The binder covers a surface of a bacterial DUF427 domain-containing protein where loops, strands and short helices meet. Aromatic rings, cysteines and proline lie there among polar and charged side chains.

Target sequence: MSVTQTGSNSGPGYVKQKAHTLTLEPVPQRIRVIINGETVADTKRALELTESNCPPRYYFPRTDVRNVGLTTSATDTYCPFKGTASYWAFTVGDRVAEDAAWSYEEPYDEMLSIKGYFCFYDERVDEVIVGDSN

Starting minibinder, 86 residues: GLSEEEKNKKFKEFIDKVIEANKLREKYSDEEIKKIIKFPEKFNEEDELDIYSLVYDTIKDLKVLEKLKNMSYKEATKFIYKYLFP

This is the structural model for those sequences.
């Protein structure tokens, strides 16, 4: 009896781009994202992604992001380490923050820890608050 | 290692080849294109992205490719990071 097997869903970047590194670390501090006076994301369970030659990025669990005025976008981008990013717009009152966040809904195996998490463009939100004293 | 001037020249030549390859995709398969087009040798160093493979595999938009062609290699590398890795 023969069995057809599929390979792992590994990103091609880990083979082709060996000098580029990615690490994920839990962030114990509370992080909040503010758009038009409203808190749209609030978590104590963020993951900090550090990539070679990139500033760190905070990924928010889906359940800690408010679903009010959240819509999908036609925008997609591709990363050979993480997979295809889906983009999201936030409508808060009269403010529309187009493509303010992205998520990897079907990431490569190496990035399964951030599957479905949201990451925000700092310049497309009003404030990102780290810690209680911020 | 290559001088910055040599890197810039080779990168511009590479971008021209990517643009040519993208025009051929209307008529030819990737296998056929690889036989038609001879890409310059890449010169990525130990702790750099393989920019050549990344551009060839992921950037098809002519407007973006033309912009890259008008940049130094160093500028192009920074642009590609921002373009592909949000």
């Amino acid at each position: 009896m023969s069995v057809t097997q599929t390979g792992s869903n590994s990103g091609p970047g880990y083979v082709k781009q060996k000098a580029h590194t990615l690490t994920l670390e839990p962030v114990p501090q509370r992080i909040r994202v503010i758009i038009n006076g409203e808190t749209v994301a609030d978590t104590k369970r963020a993951l900090e992604l550090t990539e070679s030659n990139c500033p760190p990025r905070y990924y928010f669990p889906r359940t800690d992001v408010r679903n009010v005025g959240l819509t999908t976008s036609a925008t997609d981008t591709y990363c050979p380490f993480k997979g295809t990013a889906s983009y999201w717009a936030f409508t808060v009152g009269d403010r529309v923050a187009e493509d303010a966040a992205w998520s990897y809904e079907e990431p490569y195996d190496e990035m399964l820890s951030i599957k479905g998490y949201f990451c925000f463009y700092d310049e497309r939100v009003d404030e990102v608050i780290v810690g209680d004293s911020n | 290692g290559l001088s910055e001037e040599e890197k810039n020249k080779k990168f511009k030549e590479f971008i021209d080849k990517v643009i040519e390859a993208n025009k051929l995709r209307e008529k030819y398969s990737d296998e056929e294109i690889k036989k038609i087009i001879k890409f310059p040798e890449k010169f990525n160093e130990e702790d750099e992205l393989d920019i050549y493979s990344l551009v060839y595999d992921t950037i098809k938009d002519l407007k973006v490719l033309e912009k890259l062609k008008n940049m130094s290699y160093k500028e192009a590398t920074k642009f590609i990071y921002k373009y592909l890795f949000p």

Every structure and binding effect here comes from calculation, not experiment. Each mutant is built on and compared with the reference, the best design so far.

## Histidine at 85

What does F to H at position 85, in the binder's tail, do? The mutant is predicted to bind worse. Phenylalanine rests against target C79, P80 and F81, whereas the histidine mutant cannot be placed reliably. This nonpolar patch may disfavor a polar ring.

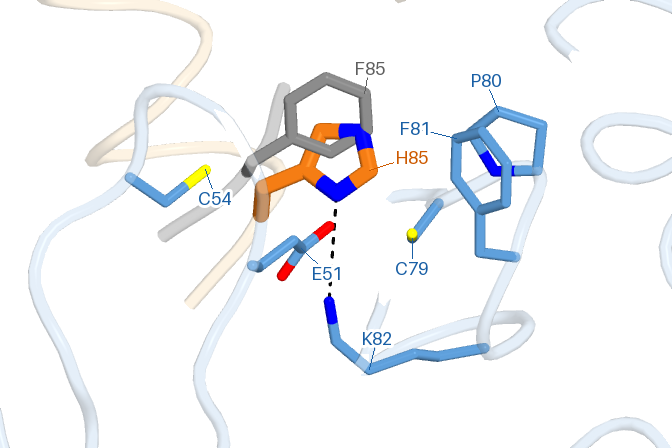
F to H at position 85, with the old side chain gray, the new one orange, and target residues including C79, P80 and F81 blue. These views use one predicted model apiece and draw its polar contacts as dashes; the discussion ignores those that don't recur across predictions.

## Positions 78 and 85

What about K to F at position 78, in helix 5, with F to M at position 85? The pair is far superior by the score and becomes the reference.

Binder F78 grazes target P55, where lysine had no steady partner. Binder M85 keeps target C79 but gives up P80 and F81. The pose shifts: binder K82 gains a backbone hydrogen bond to target Y121 and a salt bridge to E123, while binder Y83 replaces P86 against that tyrosine. Flexible methionine may permit this settling, but the pair alone cannot assign credit.

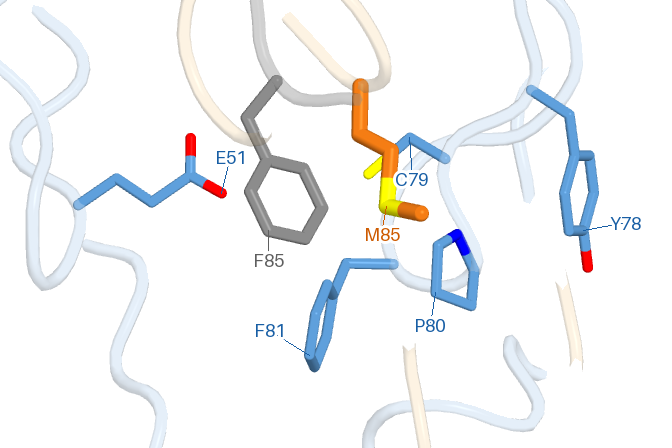
F to M at position 85, beside target C79, P80 and F81.

## Lysine at 78

Does reverting F to K at position 78 matter? The score is about level, and the reference stands. Only the light touch on target P55 disappears. Since this mutant differs from the start by M85 alone, methionine accounts for the earlier gain.

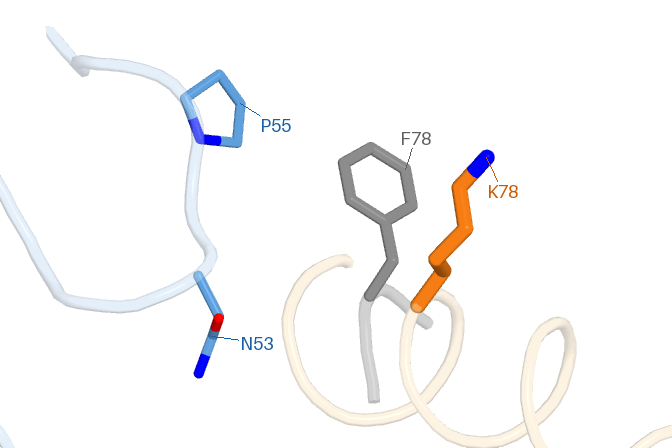
F to K at position 78, near target N53 and P55.

## Isoleucine at 49

How does L to I at position 49, in a loop, fare? It is predicted to bind about equally well, so leucine stays. Packing moves from target A19 and H20 to Q17, H20 and S52, while binder Y81 loses H20. The gains and losses may cancel.

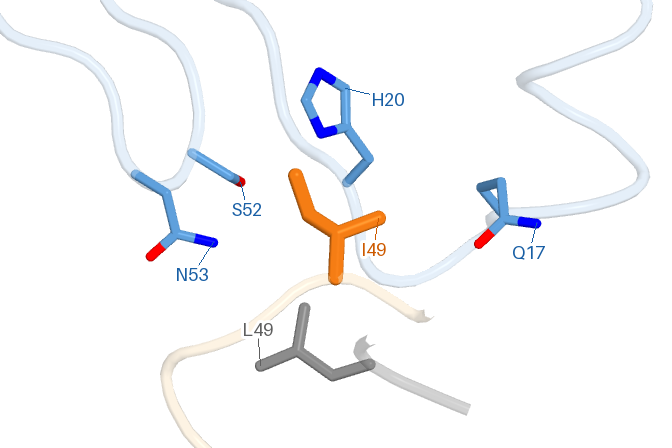
L to I at position 49, near target Q17, H20 and S52, with the old binder overlaid on the new pose.

## Glutamine at 86

What follows from P to Q at position 86, the binder's terminus? The mutant is far inferior by the score. Proline packs against target W102 and makes backbone hydrogen bonds to target K82 and Y104. Glutamine keeps these and adds bonds to target Y59 and Y121, with extra packing too. However, binder K82 loses its backbone bond to Y121. That loss, or the loss of proline's rigidity, may outweigh the additions.

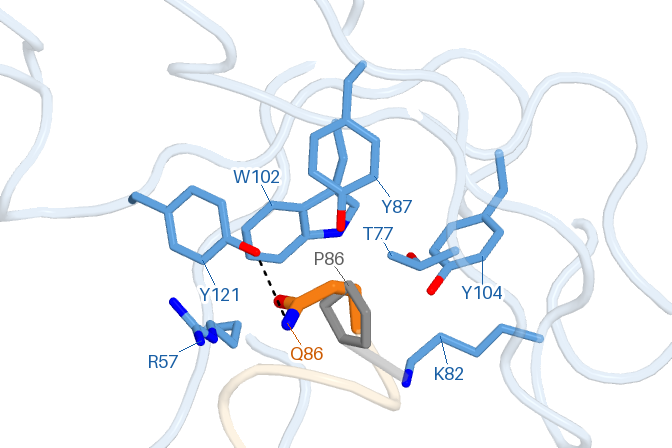
P to Q at position 86, among target K82, W102, Y104 and Y121.

## Positions 78 and 84

And F to Q at position 78 with L to K at position 84, both in helix 5? This mutant is predicted to bind far worse. The old residues only brush the target, phenylalanine at P55 and leucine at T77 and Y78. No dependable pose emerges for the mutant, and neither substitution can be blamed alone.

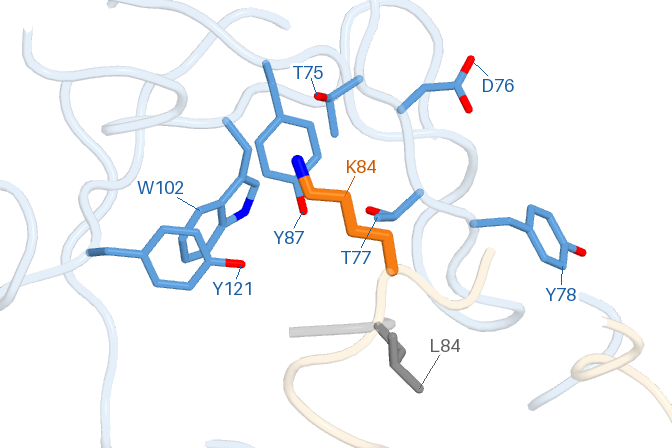
L to K at position 84, overlaid on the earlier pose near target T77 and Y78.

## Asparagine at 83

Where does Y to N at position 83, in helix 5, lead? The design is far inferior by the score. Tyrosine lies against target Y121 and hydrogen-bonds to E123. The shorter asparagine scarcely reaches either, and binder K82 loses its backbone bond to Y121. The ring's reach and surface probably support this part of the interface.

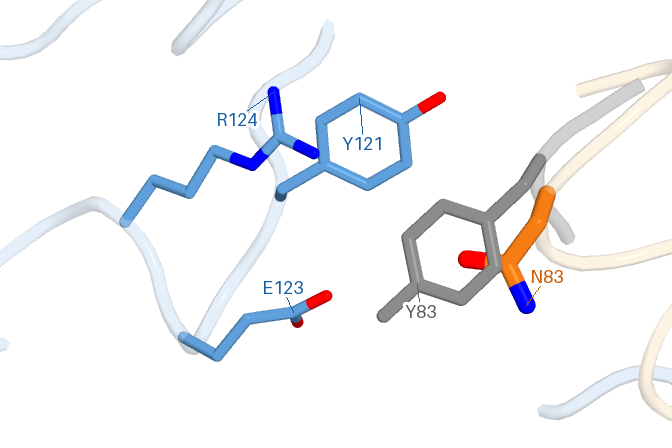
Y to N at position 83, facing target Y121, E123 and R124.

## Glutamate at 86

How does the terminus take P to E at position 86? Predicted binding is far worse. Proline's contacts with target K82, W102 and Y104 give way to an uncertain pose. Neutral glutamine also fares badly, so losing proline seems a likelier cause than charge alone.

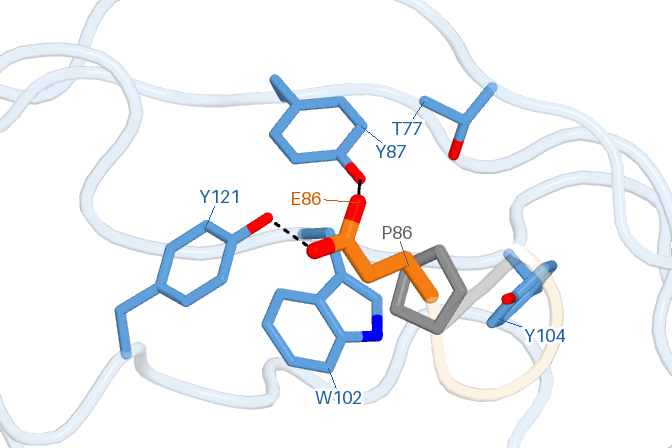
P to E at position 86, near target W102, Y104 and Y121.

## Leucine at 78

What comes of F to L at position 78? The score hardly moves, and phenylalanine stays. Leucine drops the glancing contact with target P55 and finds no lasting replacement. Like lysine, it suggests that this position contributes little.

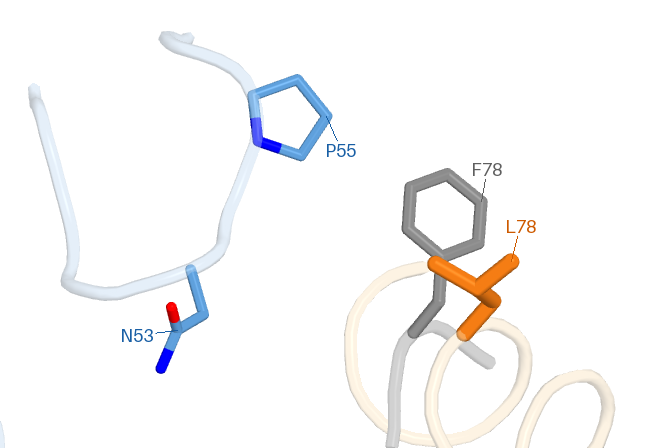
F to L at position 78, beside target N53 and P55.

## Phenylalanine at 81

What happens when Y to F at position 81 removes a hydroxyl from helix 5? The mutant is predicted to bind better and becomes the reference. The ring keeps target H20, N53 and C54 and adds the target's own F81, while binder L49 gains target Q17. A less polar ring plausibly settles more easily against its aromatic neighbor.

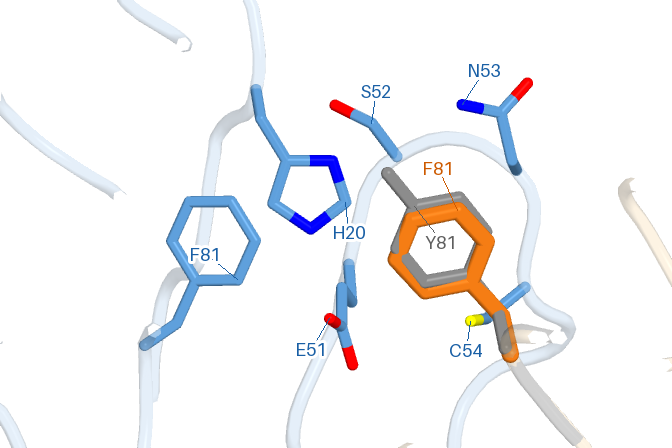
Y to F at position 81, among target H20, N53, C54 and F81.

## Tryptophan at 54

What is the effect of L to W at position 54, in helix 3? It is far inferior by the score. Both side chains lean on target P80, but binder T77 now loses target N53, and binder F81 loses target H20. The bulky indole may push helix 5 out of place.

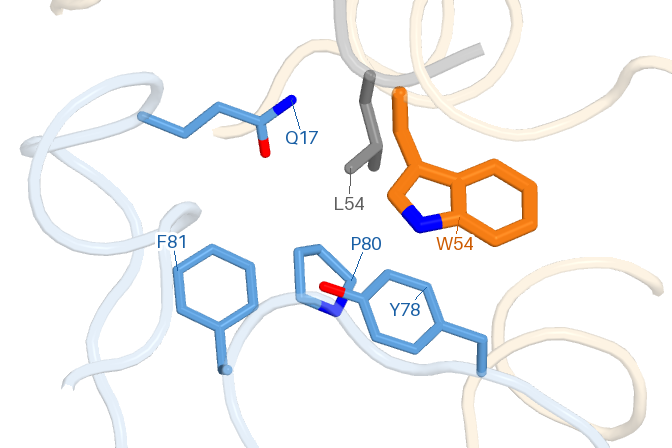
L to W at position 54, near target Y78, P80 and F81.

## Tyrosine at 57

And D to Y at position 57, in the same helix? The mutant is predicted to bind far worse. Aspartate forms a salt bridge with target K16, which tyrosine merely skims, and binder L49 loses target Q17. Removing the charge pair is the likely cost.

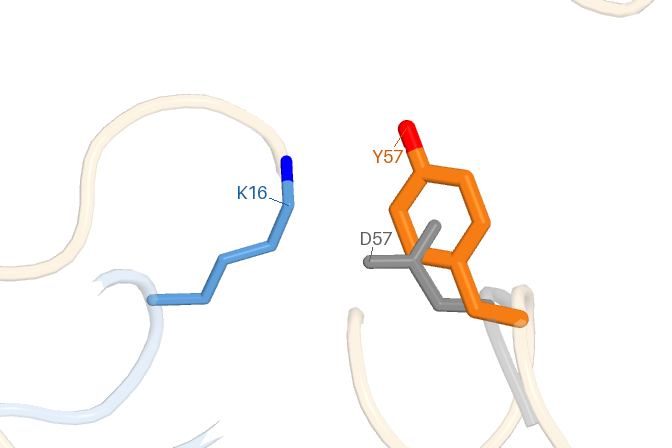
D to Y at position 57, opposite target K16.

## Tyrosine at 78, proline at 85

How about F to Y at position 78 with M to P at position 85? By the score, the pair is far inferior. In the reference, binder F78 brushes target P55 and binder M85 now covers target C79 and P80; the mutant has no trustworthy pose. Proline may constrain the tail awkwardly, though its effect is not isolated.

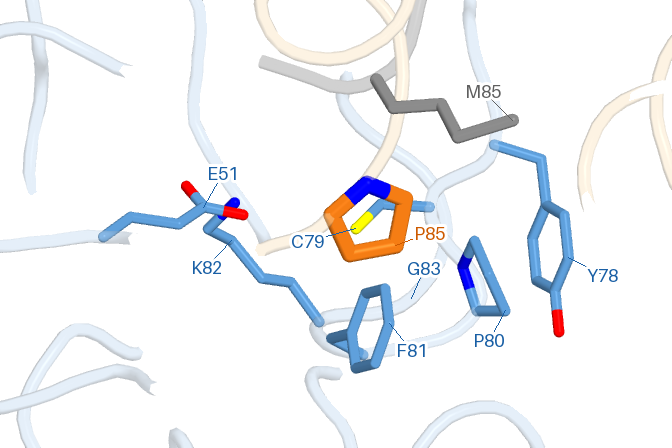
M to P at position 85, overlaid on the earlier pose near target C79, P80 and F81.

## Phenylalanine at 85

What if M to F at position 85 restores the starting residue? Predicted binding is far worse. Both residues pack against target C79 and P80, so the contacts do not explain the difference. Methionine's flexibility may fit better than either ring tried here.

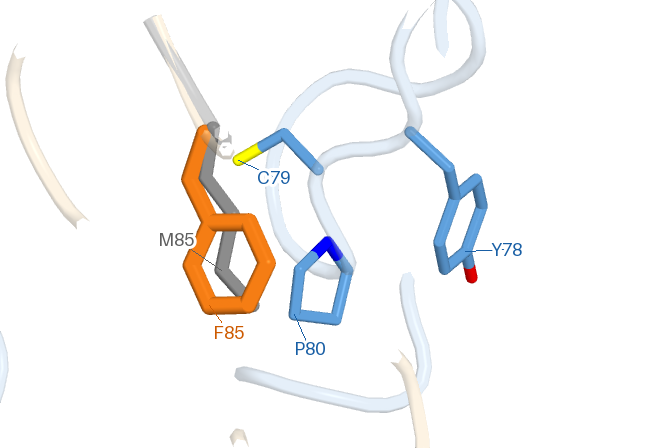
M to F at position 85, beside target Y78, C79 and P80.

## Proline at 84

How does helix 5 respond to L to P at position 84? The mutant is far inferior by the score. Leucine only grazes target T77 and Y78, yet with proline the binder's placement becomes uncertain. Lacking a backbone amide hydrogen, proline may distort the helix end that positions the tail.

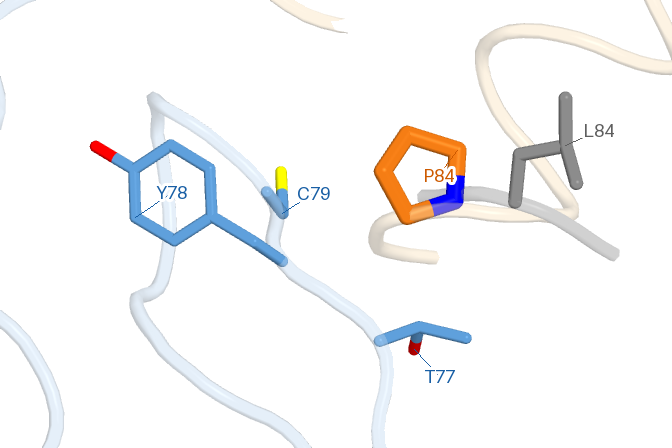
L to P at position 84, overlaid on the earlier pose near target T77, Y78 and C79.

## Positions 50 and 84

What do D to E at position 50, in a loop, and L to I at position 84 do together? They give a mutant predicted to bind worse. Aspartate's backbone hydrogen bond to target Q17 is exchanged for a glutamate bond to target N53, and binder L49 loses target Q17 and H20. Isoleucine keeps leucine's faint contacts with target T77 and Y78. This points toward the loop without separating the two effects.

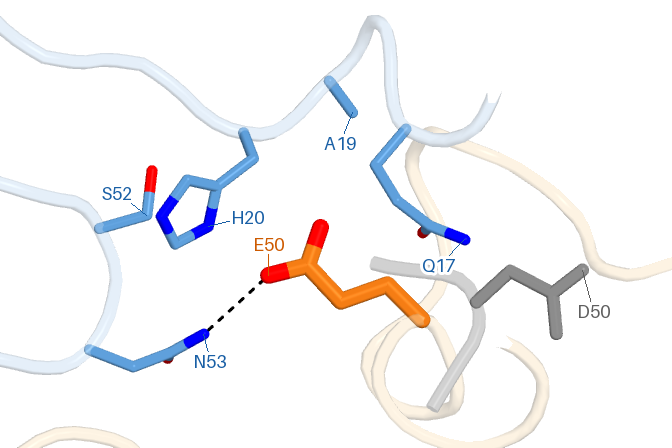
D to E at position 50, near target Q17, H20 and N53.

## Tyrosine at 58

What does T to Y at position 58, in helix 3, bring? The mutant is superior by the score and becomes the reference. Threonine hardly reaches target Y78 and P80, whereas tyrosine packs against both. Its broad ring probably fills space beside theirs.

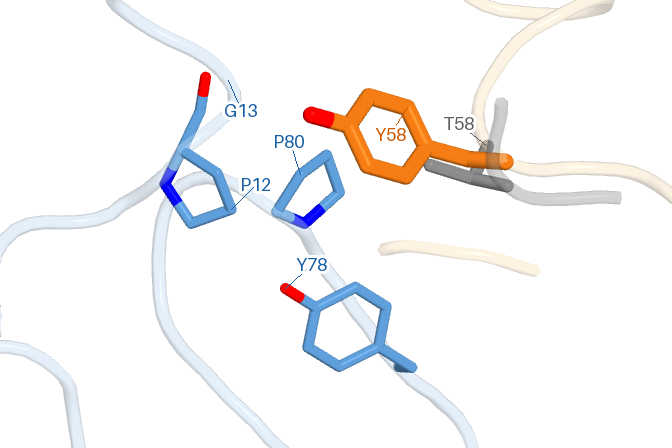
T to Y at position 58, beside target Y78 and P80.

## The resulting design

The best design is far superior to the start by the score. It carries T to Y at position 58, K to F at position 78, Y to F at position 81 and F to M at position 85.

Final sequence: GLSEEEKNKKFKEFIDKVIEANKLREKYSDEEIKKIIKFPEKFNEEDELDIYSLVYDYIKDLKVLEKLKNMSYKEATFFIFKYLMP

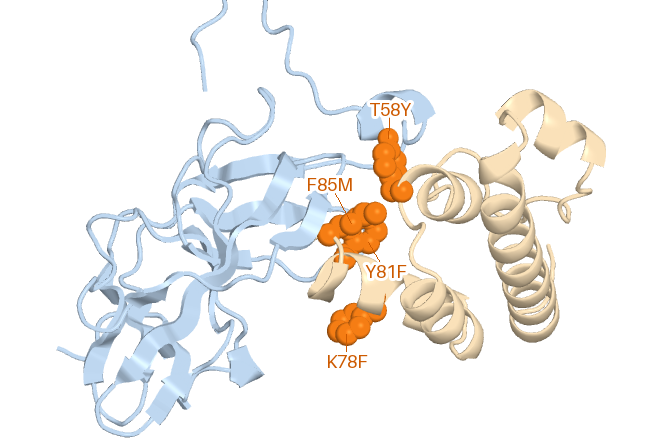
The whole final complex, with the target pale blue, the binder pale orange and side chains that differ from the start as orange spheres.

What, then, does this target want? The predictions favor well-fitted, largely nonpolar side chains around target residues 78 to 81: from the binder, leucine at 54, tyrosine at 58, phenylalanine at 81 and methionine at 85. They also favor keeping binder D57 opposite target K16, binder L49 and D50 beside target Q17, binder K82 and Y83 against target Y121 and E123, and binder P86 on target W102.

Binder position 78 accepts lysine, leucine or phenylalanine, and 49 accepts isoleucine. The predictions disfavor tryptophan at 54, tyrosine in place of the acid at 57, a short polar residue at 83, proline at 84, aromatic rings at 85, and glutamine or glutamate at 86.